# Designing a minibinder against a fibronectin type-III domain of CDON

The target is a fibronectin type-III domain of human CDON (cell adhesion molecule-related/down-regulated by oncogenes): PITGPHIAYTEAVSDTQIMLKWTYIPSSNNNTPIQGFYIYYRPTDSDNDSDYKRDVVEGSKQWHMIGHLQPETSYDIKMQCFNEGGESEFSNVMICETKVK

The starting design is a helical minibinder of 63 residues: MKSELDKFFENPEATFEFFDEKGAMDEAVEYYRNEKKREEAREKLKKKYGKEIEEFLKKKASQ

The site spans the target's strands and nearby loops. Target V13, M19, W63 and M65 form a hydrophobic patch, with Y9, E11, K21 and K99 offering more polar chemistry. The binder presents helices 2 and 3 to this surface, and the loop after helix 3 reaches target K99. All structures and outcomes here are computed predictions, not measurements.

## Helices 2 and 3 against the strands

Trial 1 applies E17M+D20M+D26Y+R33K to the starting design. Binder E17 grazes target W63, D20 hydrogen-bonds to and rests against that ring, D26 skims target Y9, and R33 forms a salt bridge with target E11. The variant is predicted to bind far worse, and no reliable pose emerges. Methionine cannot reproduce the aspartate's hydrogen bonding, which may contribute, but no mutation is isolated.

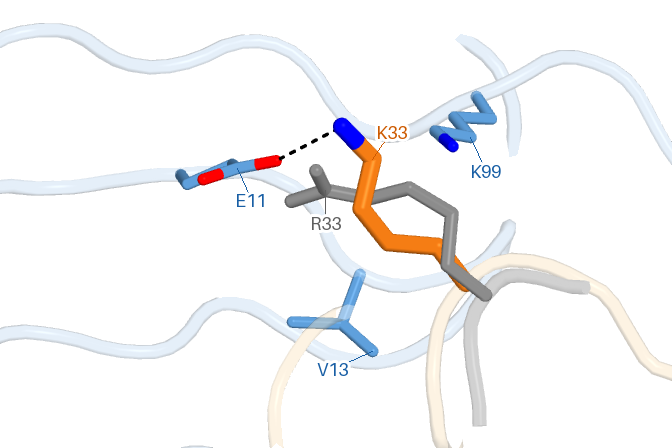
Binder R33K with target E11, V13 and K99, the old side chain in gray, the new in orange and target residues in blue. Throughout, dashed lines are the polar contacts of just the one model drawn; some don't hold up in repeat predictions, and the text doesn't count them.

Trial 2 makes V29I+Y32F+R33K+K36D. Binder V29 lies against target Y9 and E11, Y32 against V13, and R33 pairs with E11, while K36 has no lasting partner. The set is predicted to be tolerated, without gain, so the starting design stays. Binder F32 still meets target V13, and I29 and K33 both rest on Y9. The salt bridge to E11 therefore seems dispensable in this combination.

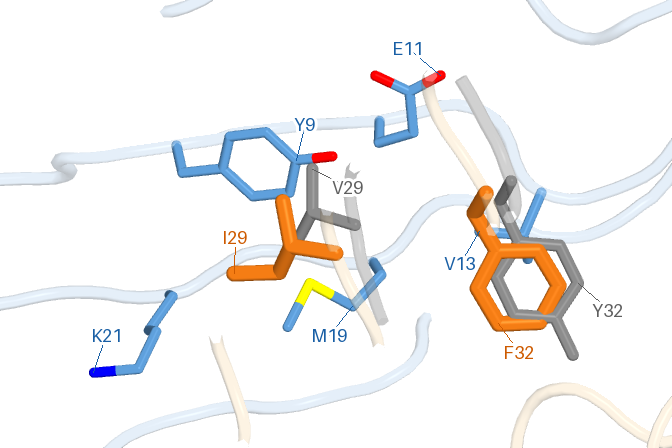
Binder Y32F+V29I with target Y9, E11, V13, M19 and K21.

Trial 3 makes F8L+E13T+M25F+L45F. Binder M25 sits on target M19, K21 and W63, E13 brushes W63 and M65, and F8 and L45 lie outside the interface. This design is predicted to bind better and becomes the best design so far, with all four mutations carried forward. F25 keeps the methionine's partners, and T13 lightly touches target Q17, W63 and M65. Binder E17 now leans on W63, while D20 retains only its hydrogen bond. A rigid aromatic ring at position 25 plausibly covers the patch better, though the other mutations may share the credit.

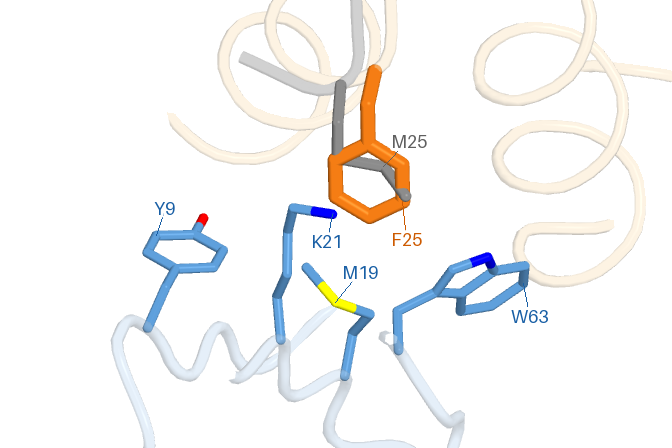
Binder M25F with target Y9, M19, K21 and W63.

Trial 4 makes V29W+Y32V+R33N+E35D. Binder V29 contacts target Y9, Y32 contacts V13, and R33 and E35 form salt bridges with E11 and K99, respectively. The variant comes out far behind in the prediction and cannot be placed with confidence. Tryptophan may be too bulky at position 29, and the shorter side chains elsewhere may not reach their partners.

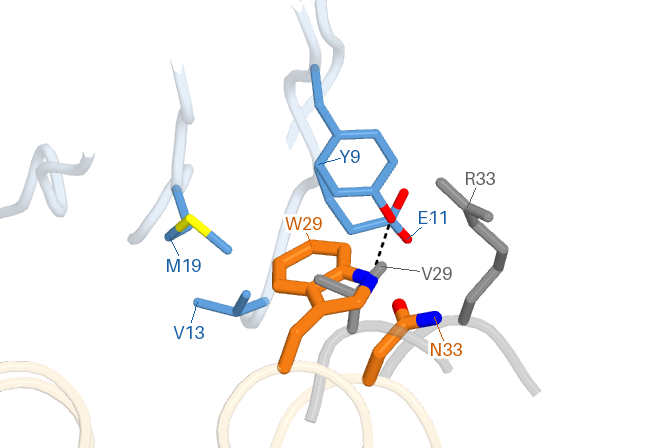
Binder V29W+R33N with target Y9, E11, V13 and M19.

## The binder's N-terminal region and the hydrophobic patch

Trial 5 makes M1G+E10D+N11D, at binder positions in and around helix 1 that have no stable contact with the target. Predicted binding is essentially unchanged, and the mutations are not kept. The new residues do not engage the target either, which probably explains the indifference.

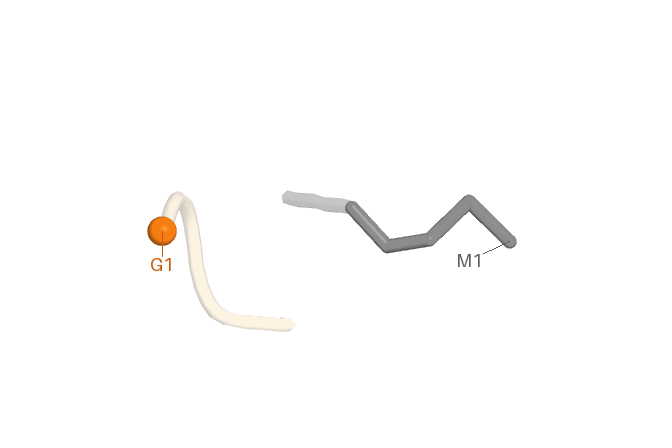
Binder M1G, with no target residue near enough to show.

Trial 6 makes T13L+E17F+V29W. Binder T13 grazes target Q17, W63 and M65, E17 leans on W63, and V29 on Y9. The result is a far poorer predicted binder, with no dependable pose. Larger hydrophobic groups need room, and these may crowd the interface. V29W, shared with trial 4, is a suspect, although neither trial tests it alone.

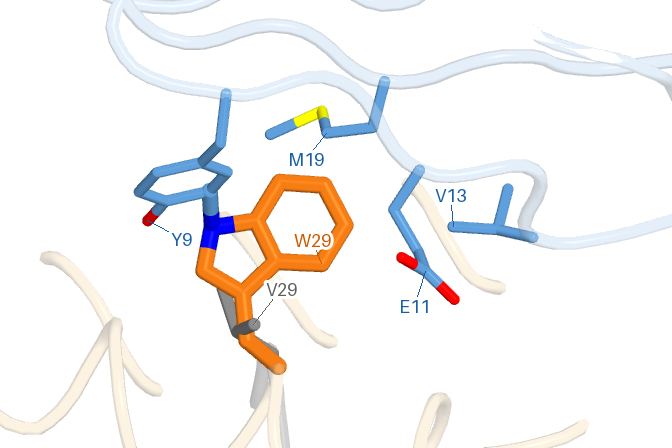
Binder V29W with target Y9, E11, V13 and M19.

Trial 7 makes T13I+F16Y+R33Y+R38H. Binder F16 nestles among target V13, M19, W63 and M65, with T13 at the rim. Binder R33 pairs with target E11, and R38 lies near the likewise positive K99. The variant is predicted to bind much worse, and its placement is uncertain. Burying a tyrosine hydroxyl in a nonpolar patch could be costly, but the accompanying mutations cloud that inference.

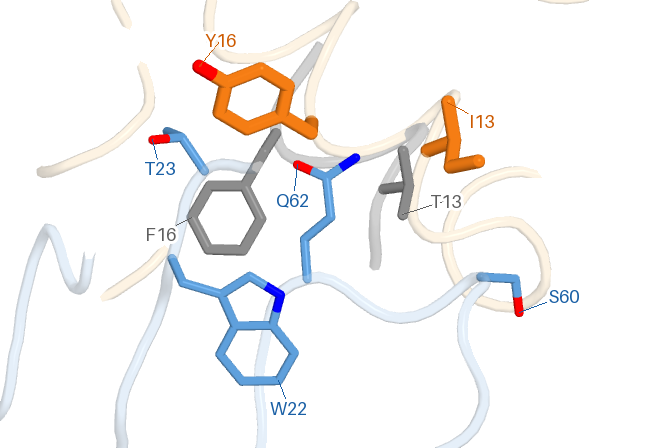
Binder F16Y+T13I, with the two binders superposed, beside target W22, T23, S60 and Q62.

Trial 8 tests N11D alone, at a binder loop residue with no persistent target partner. It comes out level in the prediction and is not adopted. Binder D11 also stays off the target, so, as in trial 5, a negative charge here seems to matter little.

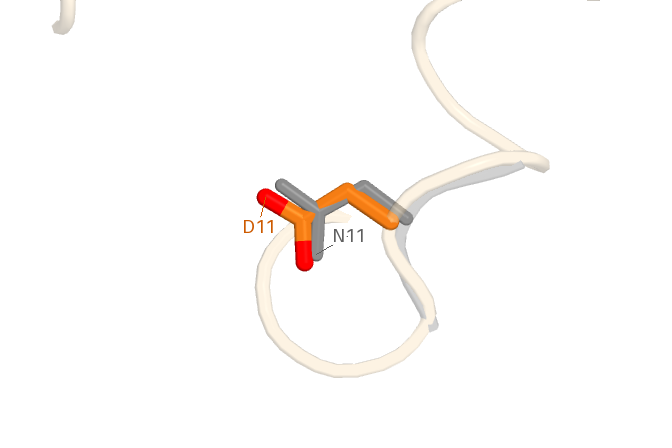
Binder N11D, with no target residue in drawing range.

## Contacts around target V13 and W63

Trial 9 makes F25L+Y32V+E35S, still on the design from trial 3. Binder F25 covers target M19, K21 and W63, Y32 meets V13, and E35 pairs with K99. The set is predicted to be damaging. L25 misses target M19 and S35 gives up the salt bridge, although V32 still reaches V13. Helix 2 trades contacts too: binder T13 hydrogen-bonds to target Q17 and D20 settles against W63, while P12 leaves V13 and E17 leaves W63. Thinner hydrophobic coverage and the lost charge pair are both plausible causes.

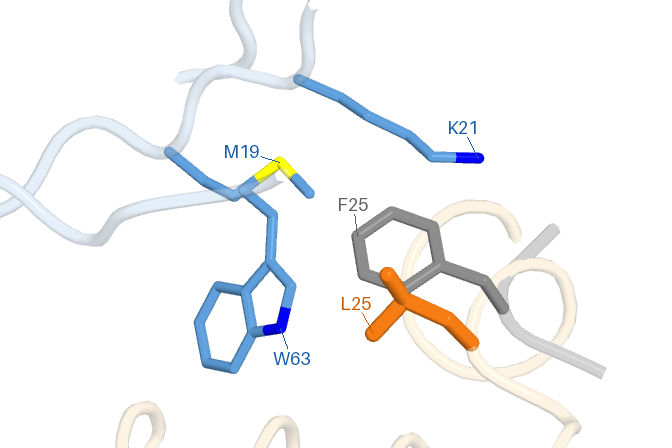
Binder F25L with target M19, K21 and W63.

Trial 10 makes P12L+Y32V+R33H+R38N. Binder P12 and Y32 both touch target V13, R33 pairs with E11, and R38 sits near K99. This design comes out far behind in the prediction. L12 and V32 still touch V13, H33 hydrogen-bonds to and rests on E11, and N38 removes the like charge near K99. Binder V29 gains target E11 and M19, but F16 loses M19. Altered packing around V13 may displace F16, though the contacts do not clearly explain so large a drop.

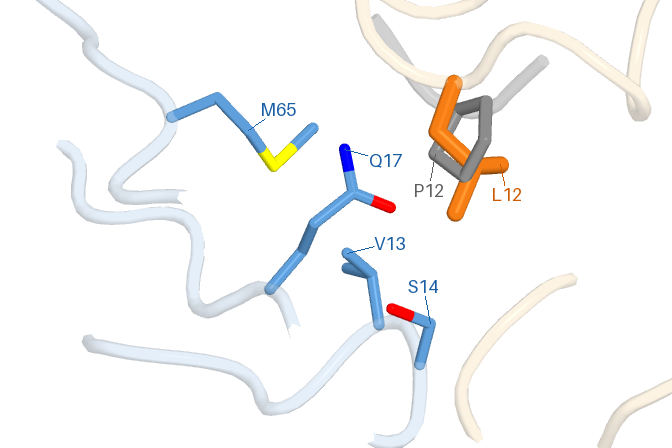
Binder P12L with target V13, S14, Q17 and M65.

Trial 11 makes P12F+T13D+V29I+R33E. Binder P12 rests on target V13, T13 skims Q17, W63 and M65, V29 meets Y9, and R33 pairs with E11. The variant is predicted to bind far worse, with no convincing arrangement of the complex. R33E would set one carboxylate against another at target E11, and phenylalanine may not fit in the proline's space.

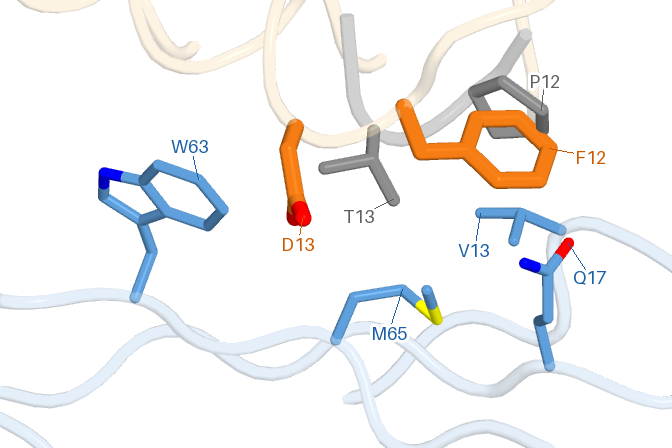
Binder P12F+T13D with target V13, Q17, W63 and M65.

Trial 12 tests D20K, replacing the binder aspartate that hydrogen-bonds to target W63. It is a poorer predicted binder. K20 lies against the ring without that bond, and binder P12 loses target V13. A carboxylate can accept a hydrogen bond from the indole NH, whereas a charged lysine side chain cannot, so this position probably needs an acceptor.

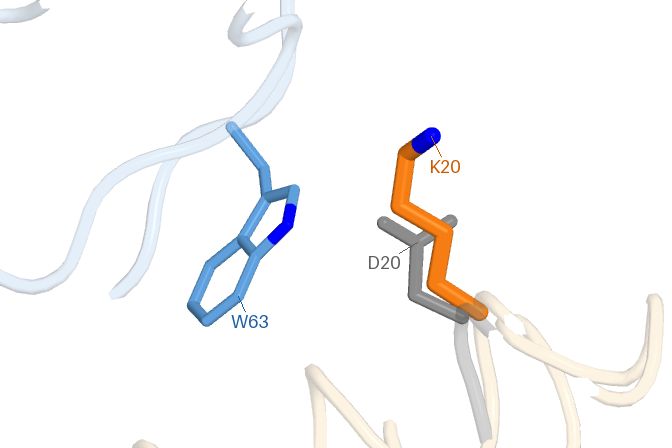
Binder D20K with target W63.

Trial 13 makes P12G+E17D+R33E. Binder P12 contacts target V13, E17 contacts W63, and R33 bridges to E11. The combination is predicted to be severely damaging and yields no trustworthy pose. As in trial 11, position 12 changes alongside a charge reversal at 33, so lost proline packing and repulsion from E11 cannot be separated as explanations.

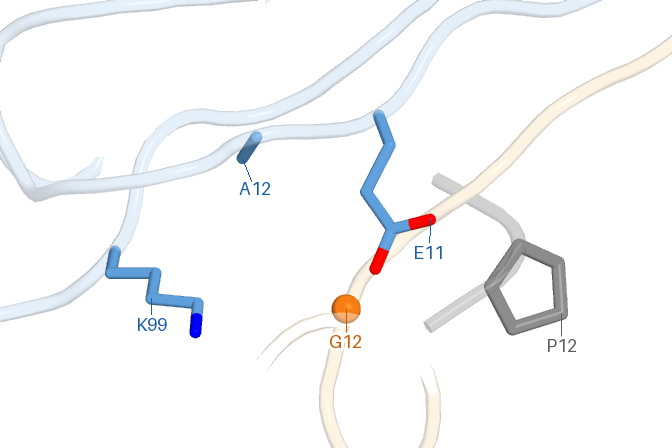
Binder P12G, with the two binders superposed, beside target E11, A12 and K99.

Trial 14 tests Y32W, where the binder tyrosine lies against target V13. The variant is predicted to bind worse. W32 still touches V13, but binder F16 no longer does. The larger ring may keep its own contact at the expense of F16, a reason to inspect the whole interface after even one mutation.

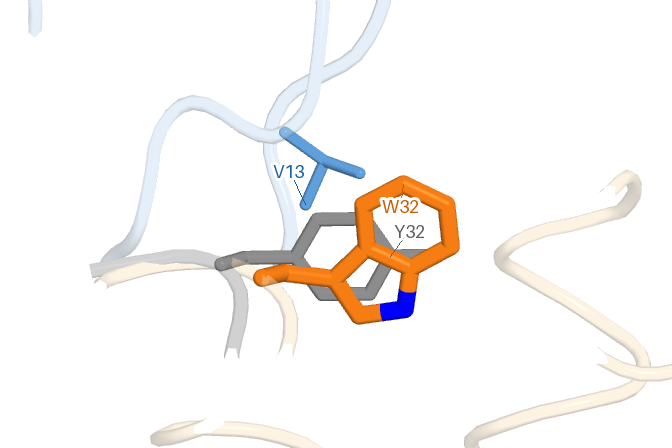
Binder Y32W with target V13.

## Helix 3 and the loop beside target K99

Trial 15 makes K36R+K37R+K59R, at binder lysines in the loop and helix 4 that have no steady hold on the target. It comes out slightly ahead in the prediction, and all three arginines enter the best design so far. They preserve the charge and make no lasting target contact themselves, leaving the small gain without a direct explanation.

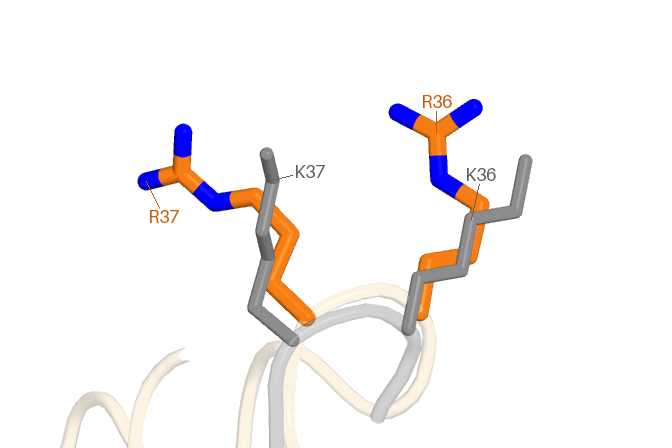
Binder K36R+K37R, with no target residue close enough to draw.

Trial 16 makes T13E+F25M+R37K, restoring starting residues. In the best design so far, binder F25 covers target Y9, M19, K21 and W63, T13 brushes Q17, W63 and M65, and R37 has no regular partner. The variant is a poorer predicted binder and is dropped. Binder E13 rests on target W63, but M25 reaches only K21 and W63. Binder R33 moves from target E11 to Y9, and a backbone hydrogen bond between binder Y32 and target K99 disappears. With trials 3 and 9, this suggests that phenylalanine suits position 25 better than methionine or leucine, although it never changes alone.

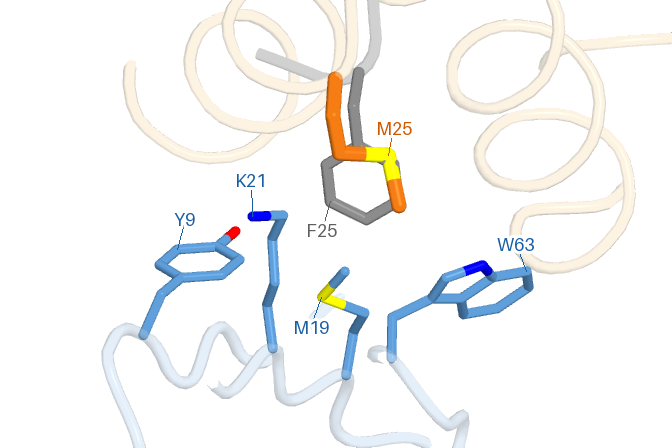
Binder F25M with target Y9, M19, K21 and W63.

Trial 17 tests R33H, where the binder arginine lies along target E11 and forms a salt bridge with it. The mutation is predicted to be slightly advantageous and is kept. H33 stays against E11 and hydrogen-bonds to it, so a compact donor may serve at least as well as a long, flexible cation. The drop in trial 10 thus probably arose from the other mutations or their combination.

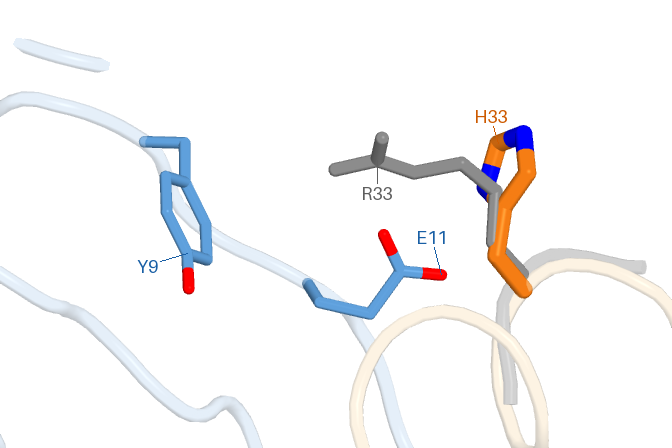
Binder R33H with target Y9 and E11.

## The complete interface

The overall best design carries F8L+E13T+M25F+R33H+K36R+K37R+L45F+K59R: MKSELDKLFENPTATFEFFDEKGAFDEAVEYYHNERRREEAREKFKKKYGKEIEEFLKRKASQ

It is predicted to bind far better than the starting design, and its modelled interface is moderately confident.

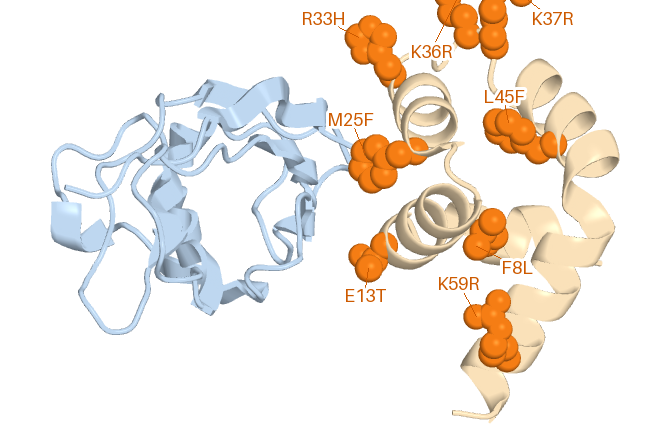
The whole final complex, with the target pale blue, the binder pale orange and side chains that differ from the start as orange spheres.

The predictions favor nonpolar aromatic rings over the hydrophobic patch: binder F16 on target V13, M19, W63 and M65, and binder F25 on target Y9, M19, K21 and W63. Around target V13, they favor compact P12, which also meets Q17, and a single aromatic ring at binder position 32. A modest branched residue at position 29, valine or possibly isoleucine, suits target Y9.

Among polar contacts, the predictions favor an acceptor at binder position 20 for target W63, with binder E17 lying against the same ring. They also favor a donor at position 33 for target E11, histidine slightly more than arginine. Binder E35 retains a salt bridge to target K99, though its separate contribution is untested.

The clearest mutations to avoid are D20K and Y32W, each predicted to weaken binding alone. Evidence from combinations also argues, less firmly, against replacing binder P12, adding a hydroxyl to F16, removing the ring at position 25 or 32, placing tryptophan at 29, or facing target E11 with a negative charge at 33.